The target is a YdeI/OmpD-associated family protein from Lapidilactobacillus.

Target sequence: MFDPQKLKFDHYPQRYIANPPAELQPALAPWQTQTTPTANTDLRLIFVYDLPAMKTAIDQVAQDHQLSATGYLYLAYPKLASKKYPGIHRDDLFPFLNVDDTTGEVGQTGLKFSRMVSFDQDFTVVGLKWLKSAPRSRDSADQRVATYQDQVANLQTRLTASDPQVGQLFAALTPGYQRDWTRYVYSPKTTATQDKHLALCQDALRQGFRNLTQYQQARRRQ

Starting minibinder: MDYDEFKEDIEGHLFIVQYATKKKYKPEFAKELTDIFFENKGDISAEDLAKDLMELIDEELNLSSLTDSMVEDLKENLVEVLENFR

Structure prediction before any mutation:
């Protein structure tokens, strides 16, 4: 059975549900708050059973604009593993819908993919939102420079133990570059991510880069 | 209980990212992210875990080609996936 809390149904108080399978209608009926979508509809959940129906649903929402500016379009489609419905192969969705590979926009509809999660054992939900231009949120450094000075010595020791040449390259950096690398390695909260960042630090230093920005620019050219 | 369902939702997230970046993640990558989540969810907030996992996803799939809006949306959706399983 589907989980309304996982799907955030209560976050979207004006809800319209279309084309539900018969076995889900009793469980979905209490969540229907409108008999027709309006410009104030916060959630449109549309069950679709093939790719042409999915495209038609997206185009209709884009054309009628009966989805609020902060609203969400959910398209529920059958999984390949479903024993009740012929499944839609996930790899066919984006090519069929002509999804822009840098924005997630479906064609020129102004609707973009932003979510793909399991609905239940038979359906996957993809979520679409109106495309907007918003600057990327900047992460602020949440650690003080003084906190990282103790970790600079630790990173120096670890790099030297791994490869003495890398240790020498790190030691030759300015204190600012040393602190920036130390923040990069130790600011992640998990050991797995810290180890990945440590490996990137080693690789960047071996290639003669002094900071992460130079290294990432070189990676983008490759 | 929740392991396989979480992994399925992580795979849905990764599917969107790999399509947008034109890269393929390695077969074990979804398992790796899932293991990290269940090892750390008791000690680390969903927001901090999502930040860490997005760094791993950037390393695997190279997000530099995506718009800032797309990257922000992907991070927000990952936080929601993680919160559902904490």
């Amino acid at each position: 059975m589907f989980d309304p809390q996982k799907l955030k149904f209560d976050h979207y108080p004006q809800r319209y549900i279309a084309n539900p399978p018969a076995e889900l209608q009793p469980a979905l009926a209490p969540w229907q708050t409108q008999t027709t979508p309006t410009a104030n509809t916060d959630l449109r959940l549309i069950f679709v059973y093939d790719l042409p129906a999915m495209k038609t649903a997206i185009d209709q929402v884009a054309q009628d604009h009966q989805l609020s500016a902060t609203g969400y379009l959910y398209l529920a489609y059958p999984k390949l593993a479903s024993k009740k419905y012929p499944g839609i192969h996930r790899d066919d969705l984006f090519p069929f819908l002509n999804v822009d590979d840098t924005t997630g926009e479906v064609g020129q509809t102004g609707l973009k993919f932003s979510r793909m999660v399991s609905f239940d054992q038979d359906f996957t939900v993809v979520g679409l939102k109106w495309l907007k231009s918003a600057p990327r949120s900047r992460d602020s450094a949440d650690q003080r420079v003084a906190t990282y000075q103790d970790q600079v010595a630790n990173l120096q020791t670890r790099l030297t133990a791994s490869d003495p040449q890398v240790g020498q390259l790190f030691a030759a950096l300015t204190p600012g570059y040393q602190r920036d690398w130390t923040r990069y390695v130790y600011s992640p909260k998990t050991t797995a991510t810290q180890d990945k960042h440590l490996a990137l630090c080693q690789d960047a230093l071996r290639q003669g880069f002094r900071n992460l920005t130079q290294y990432q620019q070189a990676r983008r050219r490759q | 209980m929740d392991y396989d369902e979480f992994k399925e939702d992580i795979e849905g997230h990764l599917f969107i990212v790999q399509y947008a970046t034109k890269k393929k993640y390695k077969p074990e990558f979804a398992k790796e992210l899932t293991d990290i989540f269940f090892e750390n969810k008791g000690d680390i907030s969903a927001e901090d875990l999502a930040k860490d996992l997005m760094e791993l996803i950037d390393e695997e799939l190279n997000l530099s080609s995506l718009t800032d809006s797309m990257v922000e949306d992907l991070k927000e959706n990952l936080v929601e996936v993680l919160e559902n399983f904490r």

All structures and outcomes here are computed predictions, not measurements, and real binding may differ.

## Round 1

Q: The binder's Met70, in helix 4, only grazes the target's Thr102, Thr103, Gly104 and Phe113. What does M70S do?

A: It is predicted to be advantageous and becomes the reference, the best design so far, on which new mutations are made. Ser70 takes over a hydrogen bond to the target's Lys112 from the binder's Ser69. A small polar side chain may suit this spot better.

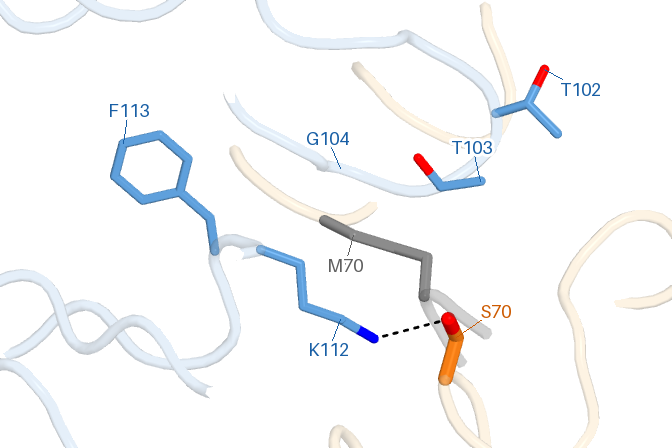
M70S near the target's Thr102, Thr103, Gly104, Lys112 and Phe113, with the old side chain gray, the new one orange and target residues blue. These views use one predicted model apiece and draw its polar contacts as dashes; the text goes by what most predictions agree on, which may be fewer bonds.

## Round 2

Q: Ile16 in binder helix 1 rests against the target's Phe94 and Arg115, while Glu80 in helix 4 touches the target's Lys8 and forms a salt bridge with Arg115. How does I16E+E80V fare?

A: The pair is predicted to be severely damaging and is dropped. No reliable complex emerges. Placing a charge in Ile16's nonpolar contact is a plausible cause, but the two effects cannot be separated.

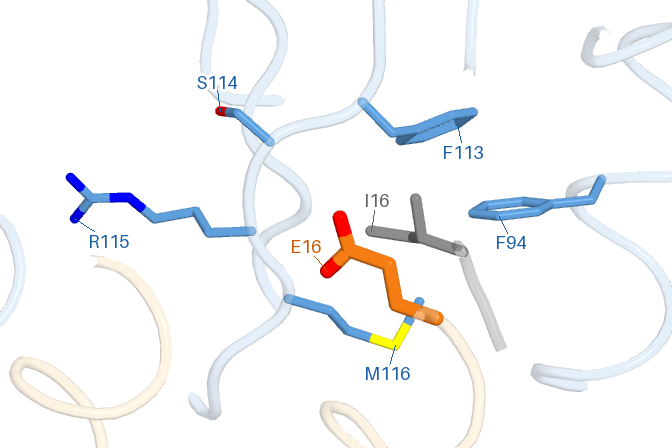
I16E with the target's Phe94 and Phe113 through Met116.

## Round 3

Q: The binder's loop residue Ser65 has no consistent target contact, and Ser69 in helix 4 just brushes the target's Lys132. What about S65L+S69E?

A: Predicted to be advantageous, the pair enters the reference. Glu69 lies against the target's Lys132 and hydrogen-bonds to its backbone, while Leu65 makes no lasting contact. An acid reaching a basic site could explain the gain, though neither mutation is tested alone.

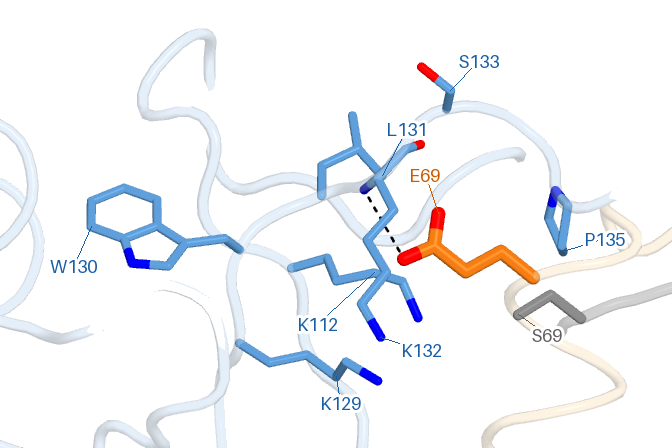
S69E near the target's Lys112, Lys129 and Lys132.

## Round 4

Q: Lys22, in a binder loop, forms a salt bridge with the target's Asp101. What follows from K22G?

A: The mutation is predicted to be tolerated, with no gain, so the reference stays. The bridge disappears and the binder's Tyr19 gains a hydrogen bond to the target's Arg179. The bridge may be dispensable, or the new bond may compensate.

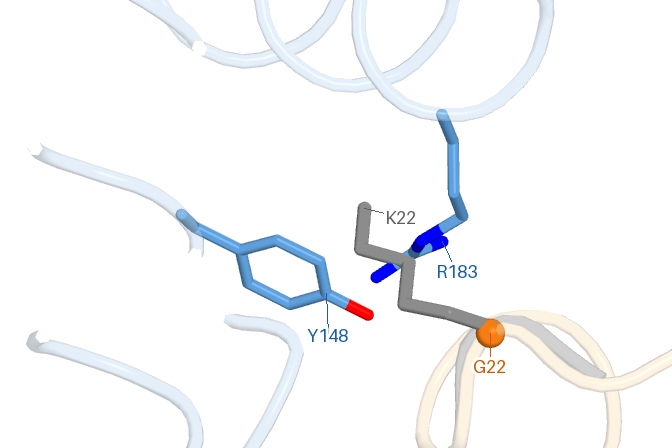
K22G near the target's Tyr148 and Arg183, with the old binder overlaid on the new pose.

## Round 5

Q: His13 in binder helix 1 leans on the target's Arg115, and the binder's Glu69 holds the backbone of the target's Lys132. What does H13F+E69S do?

A: This combination is predicted to be highly damaging and is discarded, with no dependable binding arrangement found. Earlier designs docked with Ser69, so suspicion falls on the bulkier, nonpolar Phe13, without proof.

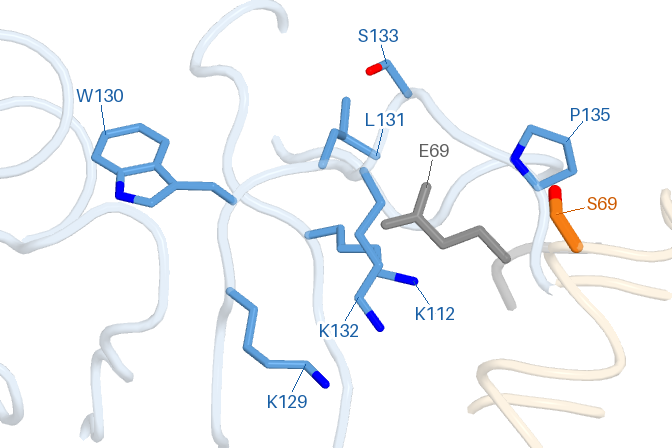
E69S near the target's Lys112, Lys129 and Lys132.

## Round 6

Q: The binder's loop residue Lys26 sits near the target's Lys196. How does K26N fare?

A: It is predicted to be strongly advantageous and joins the reference. Asn26 has no stable target contact, so the gain probably comes from removing repulsion between two positive charges. The binder's Ile16 now also reaches the target's Phe113, and its Tyr19 reaches Thr103 and Gly104, while helix 3 loses some contacts.

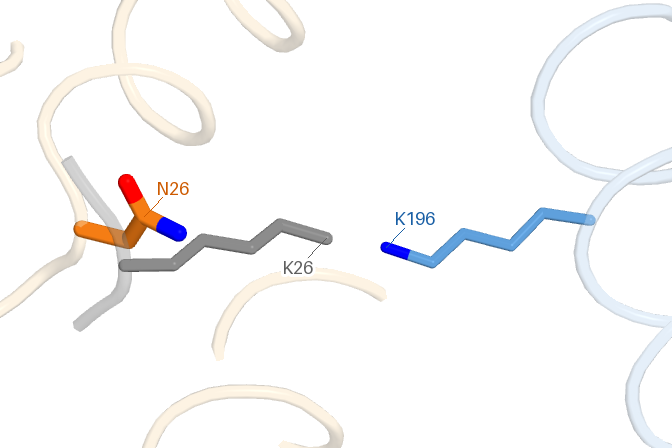
K26N beside the target's Lys196.

## Round 7

Q: Ala20 in binder helix 1 lightly touches the target's Asp101. What happens with A20P?

A: Proline is predicted to be tolerated but brings no benefit and is not kept. The light contact persists. Proline often disrupts helices, but its place near this helix's end may limit the cost.

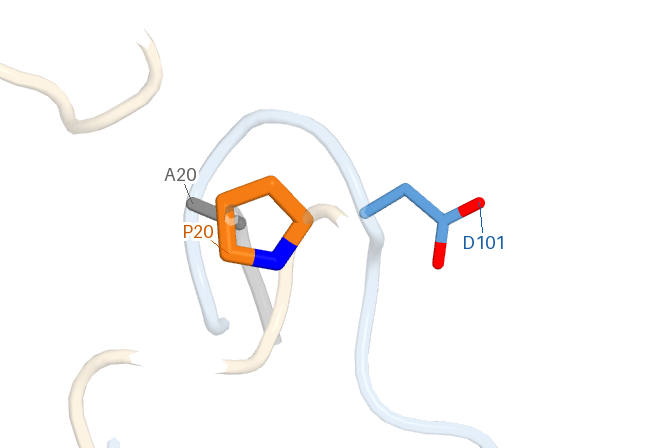
A20P beside the target's Asp101, with the old binder overlaid on the new pose.

## Round 8

Q: Thr21 in binder helix 1 makes no regular contact with the target. What about T21R?

A: The prediction is that it is damaging, and Thr21 stays. Arg21 skims the target's Arg220, the binder's Tyr19 loses contacts, and the salt bridge from binder Lys24 to target Asp91 breaks. Bringing like charges together may unsettle this region.

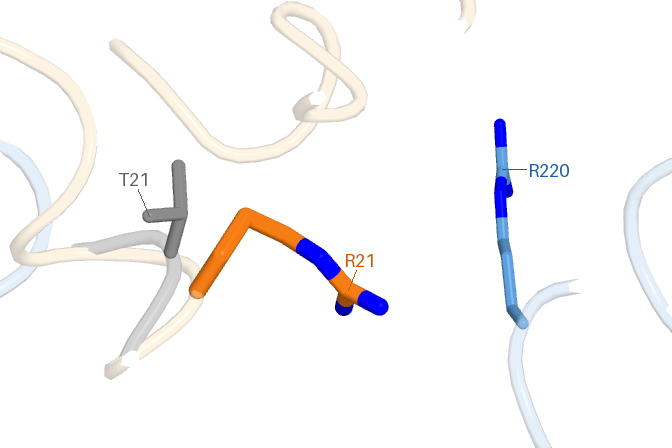
T21R beside the target's Arg220.

## Round 9

Q: Glu11 in binder helix 1 makes only faint contact with the target's Arg90. How does E11Y fare?

A: It is predicted to be damaging and is set aside. Tyr11 settles against Arg90, but the binder's Tyr25 loses its hydrogen bond to that arginine. The ring probably fails to repay the loss of this bond and of a complementary charge.

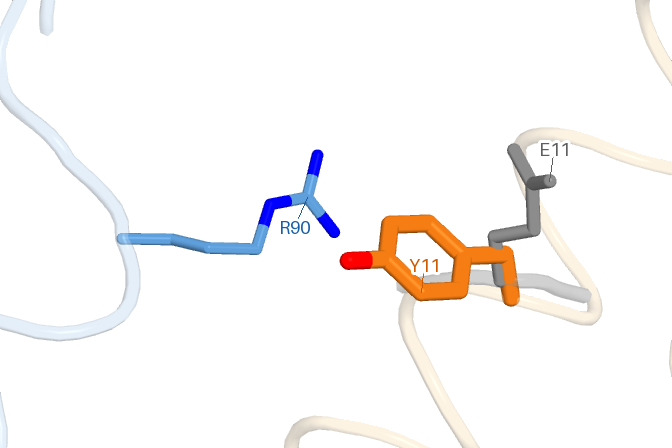
E11Y beside the target's Arg90.

## Round 10

Q: Leu56 in binder helix 3 has no persistent target contact in the reference. What does L56Y do?

A: Tyrosine here is predicted to be damaging, so leucine remains. Tyr56 meets the target's Ala192, Thr193 and Lys196, and other helix 3 residues add contacts too. These additions do not explain the decline.

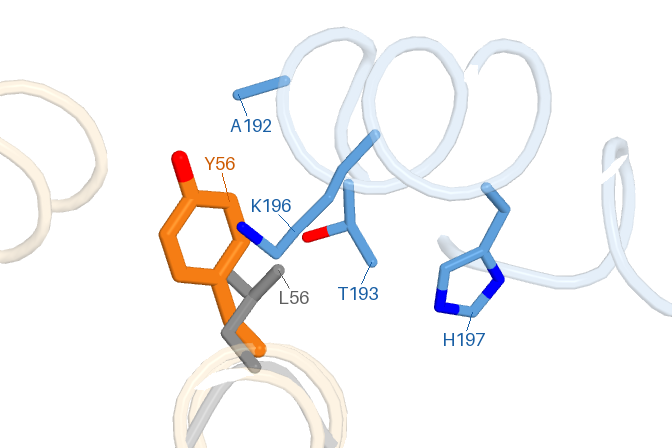
L56Y with the target's Ala192, Thr193, Lys196 and His197.

## Round 11

Q: Leu49, also in binder helix 3, makes no sustained contact with the target. What follows from L49I?

A: The swap is predicted to be neutral and is not adopted. Ile49 likewise stays off the interface, where exchanging similar nonpolar side chains probably matters little.

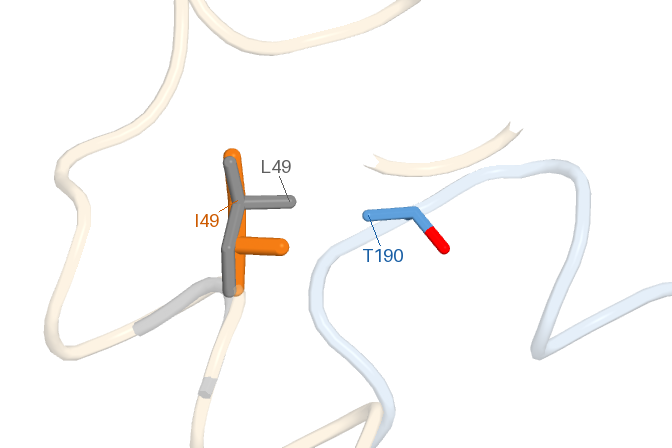
L49I near the target's Thr190.

## Round 12

Q: The binder's Glu80 touches the target's Lys8 and pairs with the charge of its Arg115. How does E80M fare?

A: Methionine is predicted to be advantageous and is carried into the reference. The salt bridge is gone, but Met80 lies against both Lys8 and Arg115. Its long, flexible side chain may fit their hydrocarbon stems, without the cost of stripping water from an acid.

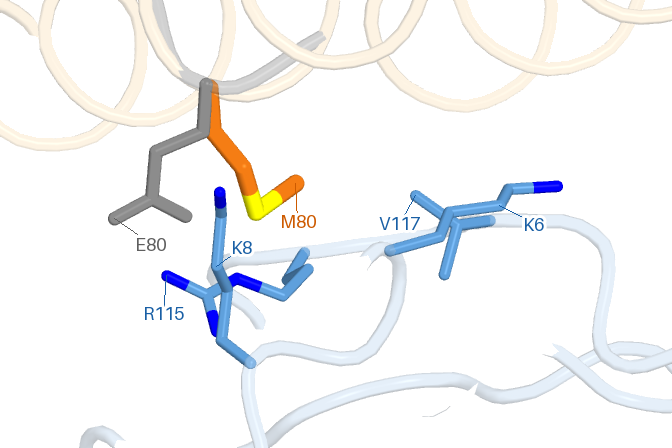
E80M with the target's Lys6, Lys8, Arg115 and Val117, with the old binder overlaid on the new pose.

## Round 13

Q: Phe15 in binder helix 1 nestles among the target's Arg90, Asp91, Phe94 and Met116. What happens with F15E?

A: It is predicted to be damaging, leaving the reference unchanged. Glu15 keeps only the Arg90 contact and brings a negative charge near Asp91. Lost nonpolar packing probably matters, with repulsion adding to it.

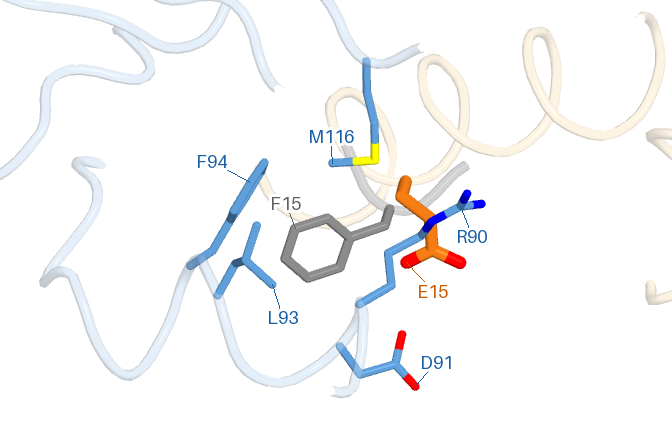
F15E among the target's Arg90, Asp91, Leu93, Phe94 and Met116.

## Round 14

Q: Glu8 in binder helix 1 forms a salt bridge with the target's Lys79 and touches its Ser118. What about E8S?

A: Serine is predicted to be damaging and is not retained. Both contacts vanish, probably because it lacks the reach and charge they need.

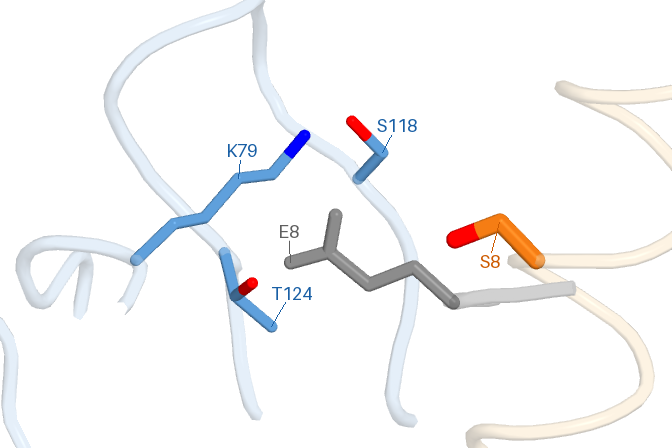
E8S with the target's Lys79, Ser118 and Thr124.

## Round 15

Q: The binder's Phe15 contacts the target's Arg90, Asp91, Phe94 and Met116. What does F15Q do?

A: This too is predicted to be damaging, and Phe15 stays. Gln15 touches Arg90 and Met116 and hydrogen-bonds to Asp91, but loses Phe94. Since an uncharged replacement also falls short, the ring's packing seems to be what counts.

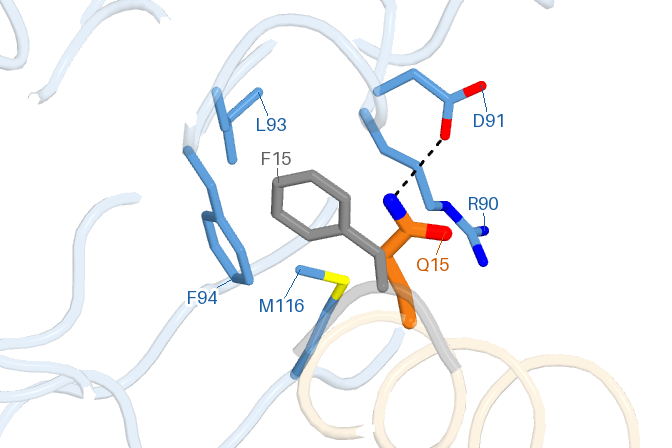
F15Q among the target's Arg90, Asp91, Leu93, Phe94 and Met116.

## Round 16

Q: The binder's Phe15 fills that same site, and Asp73 in helix 4 forms salt bridges with the target's Lys112 and Lys129. How does F15L+D73S fare?

A: Together they are predicted to be very damaging, and neither is kept. Leu15 touches only the target's Arg90, while Ser73 loses both bridges and merely grazes the target's Lys112 and Ser114. Both losses may contribute, in unknown shares.

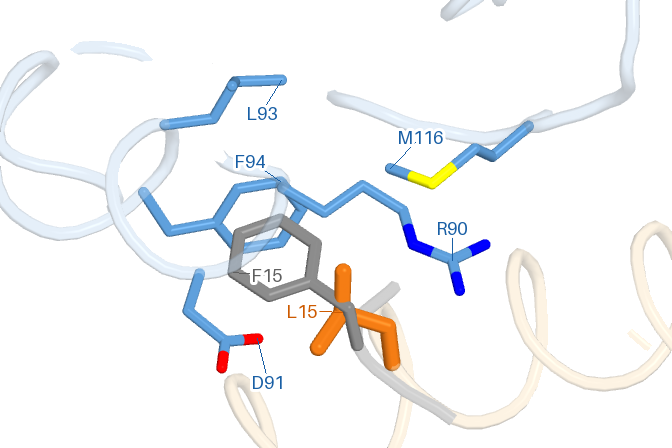
F15L among the target's Arg90, Asp91, Leu93, Phe94 and Met116.

## Round 17

Q: Asp43, in a binder loop, has no consistent contact with the target. What follows from D43F?

A: It is predicted to be tolerated without improving on the reference, which stands. The binder shifts position, but Phe43 finds no lasting partner, which may explain the lack of effect.

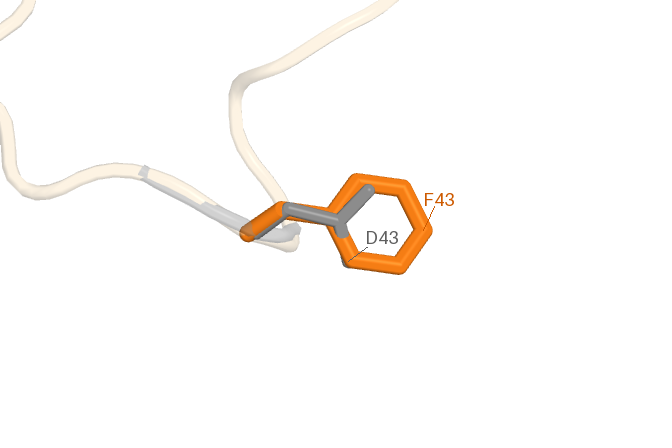
D43F with no target residue nearby, with the old binder overlaid on the new pose.

## Round 18

Q: Glu39 in binder helix 2 makes no regular target contact. What does E39D do?

A: The mutation is predicted to be neutral and is not carried forward. Asp39 keeps the charge and stays clear of the target, so its shorter length probably matters little.

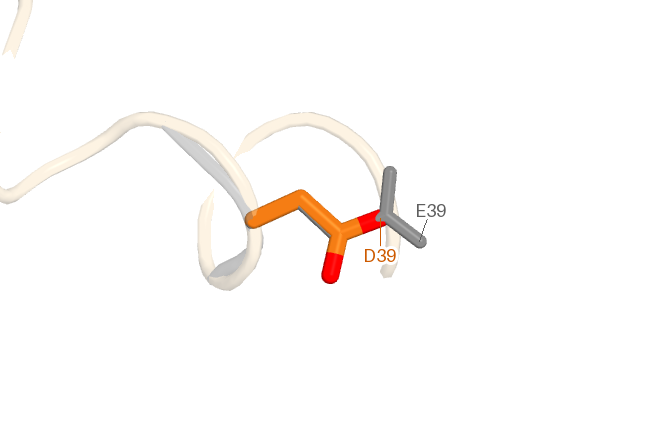
E39D with no target residue nearby, with the old binder overlaid on the new pose.

## The resulting design

The best design is the reference from round 12, K26N+S65L+S69E+M70S+E80M. It is predicted to be far better than the start, with a confidently modelled interface.

Final sequence: MDYDEFKEDIEGHLFIVQYATKKKYNPEFAKELTDIFFENKGDISAEDLAKDLMELIDEELNLSLLTDESVEDLKENLVMVLENFR

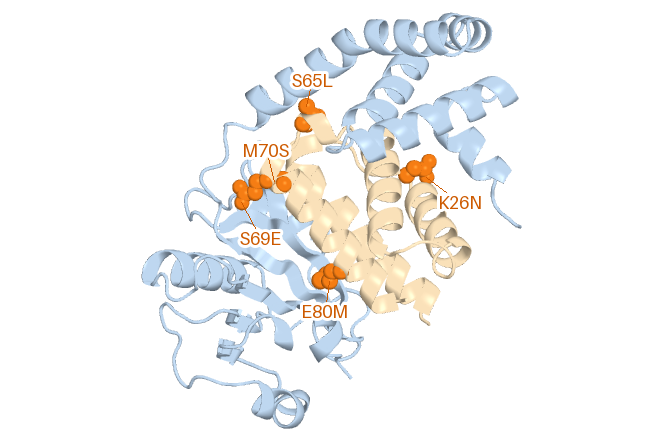
The final complex, with the target pale blue, the binder pale orange and the mutated side chains as orange spheres.

## What the target wants

The predictions favor an interface carried by binder helices 1 and 4. In helix 1, they favor an aromatic ring at 15 against the target's Phe94 and Met116, an acid at 8 for its Lys79, and glutamate over tyrosine at 11, near its Arg90. The binder's His13 and Ile16, beside the target's Arg115, look worth keeping, though each was changed only in a pair.

In helix 4, they favor serine over methionine at 70 and methionine over glutamate at 80. Acids at 69 and 73 appear to suit the target's Lys132, Lys112 and Lys129, again on evidence from paired mutations. The binder's Asp9, Tyr19, Asn77 and Asn84 also line the interface but are untested.

The largest predicted gain comes from an uncharged residue at binder position 26, near the target's Lys196. The predictions argue against positive charge there or at 21, against trading Phe15 for a smaller polar residue, and against tyrosine at 11 or 56, where added contact accompanies a poorer result.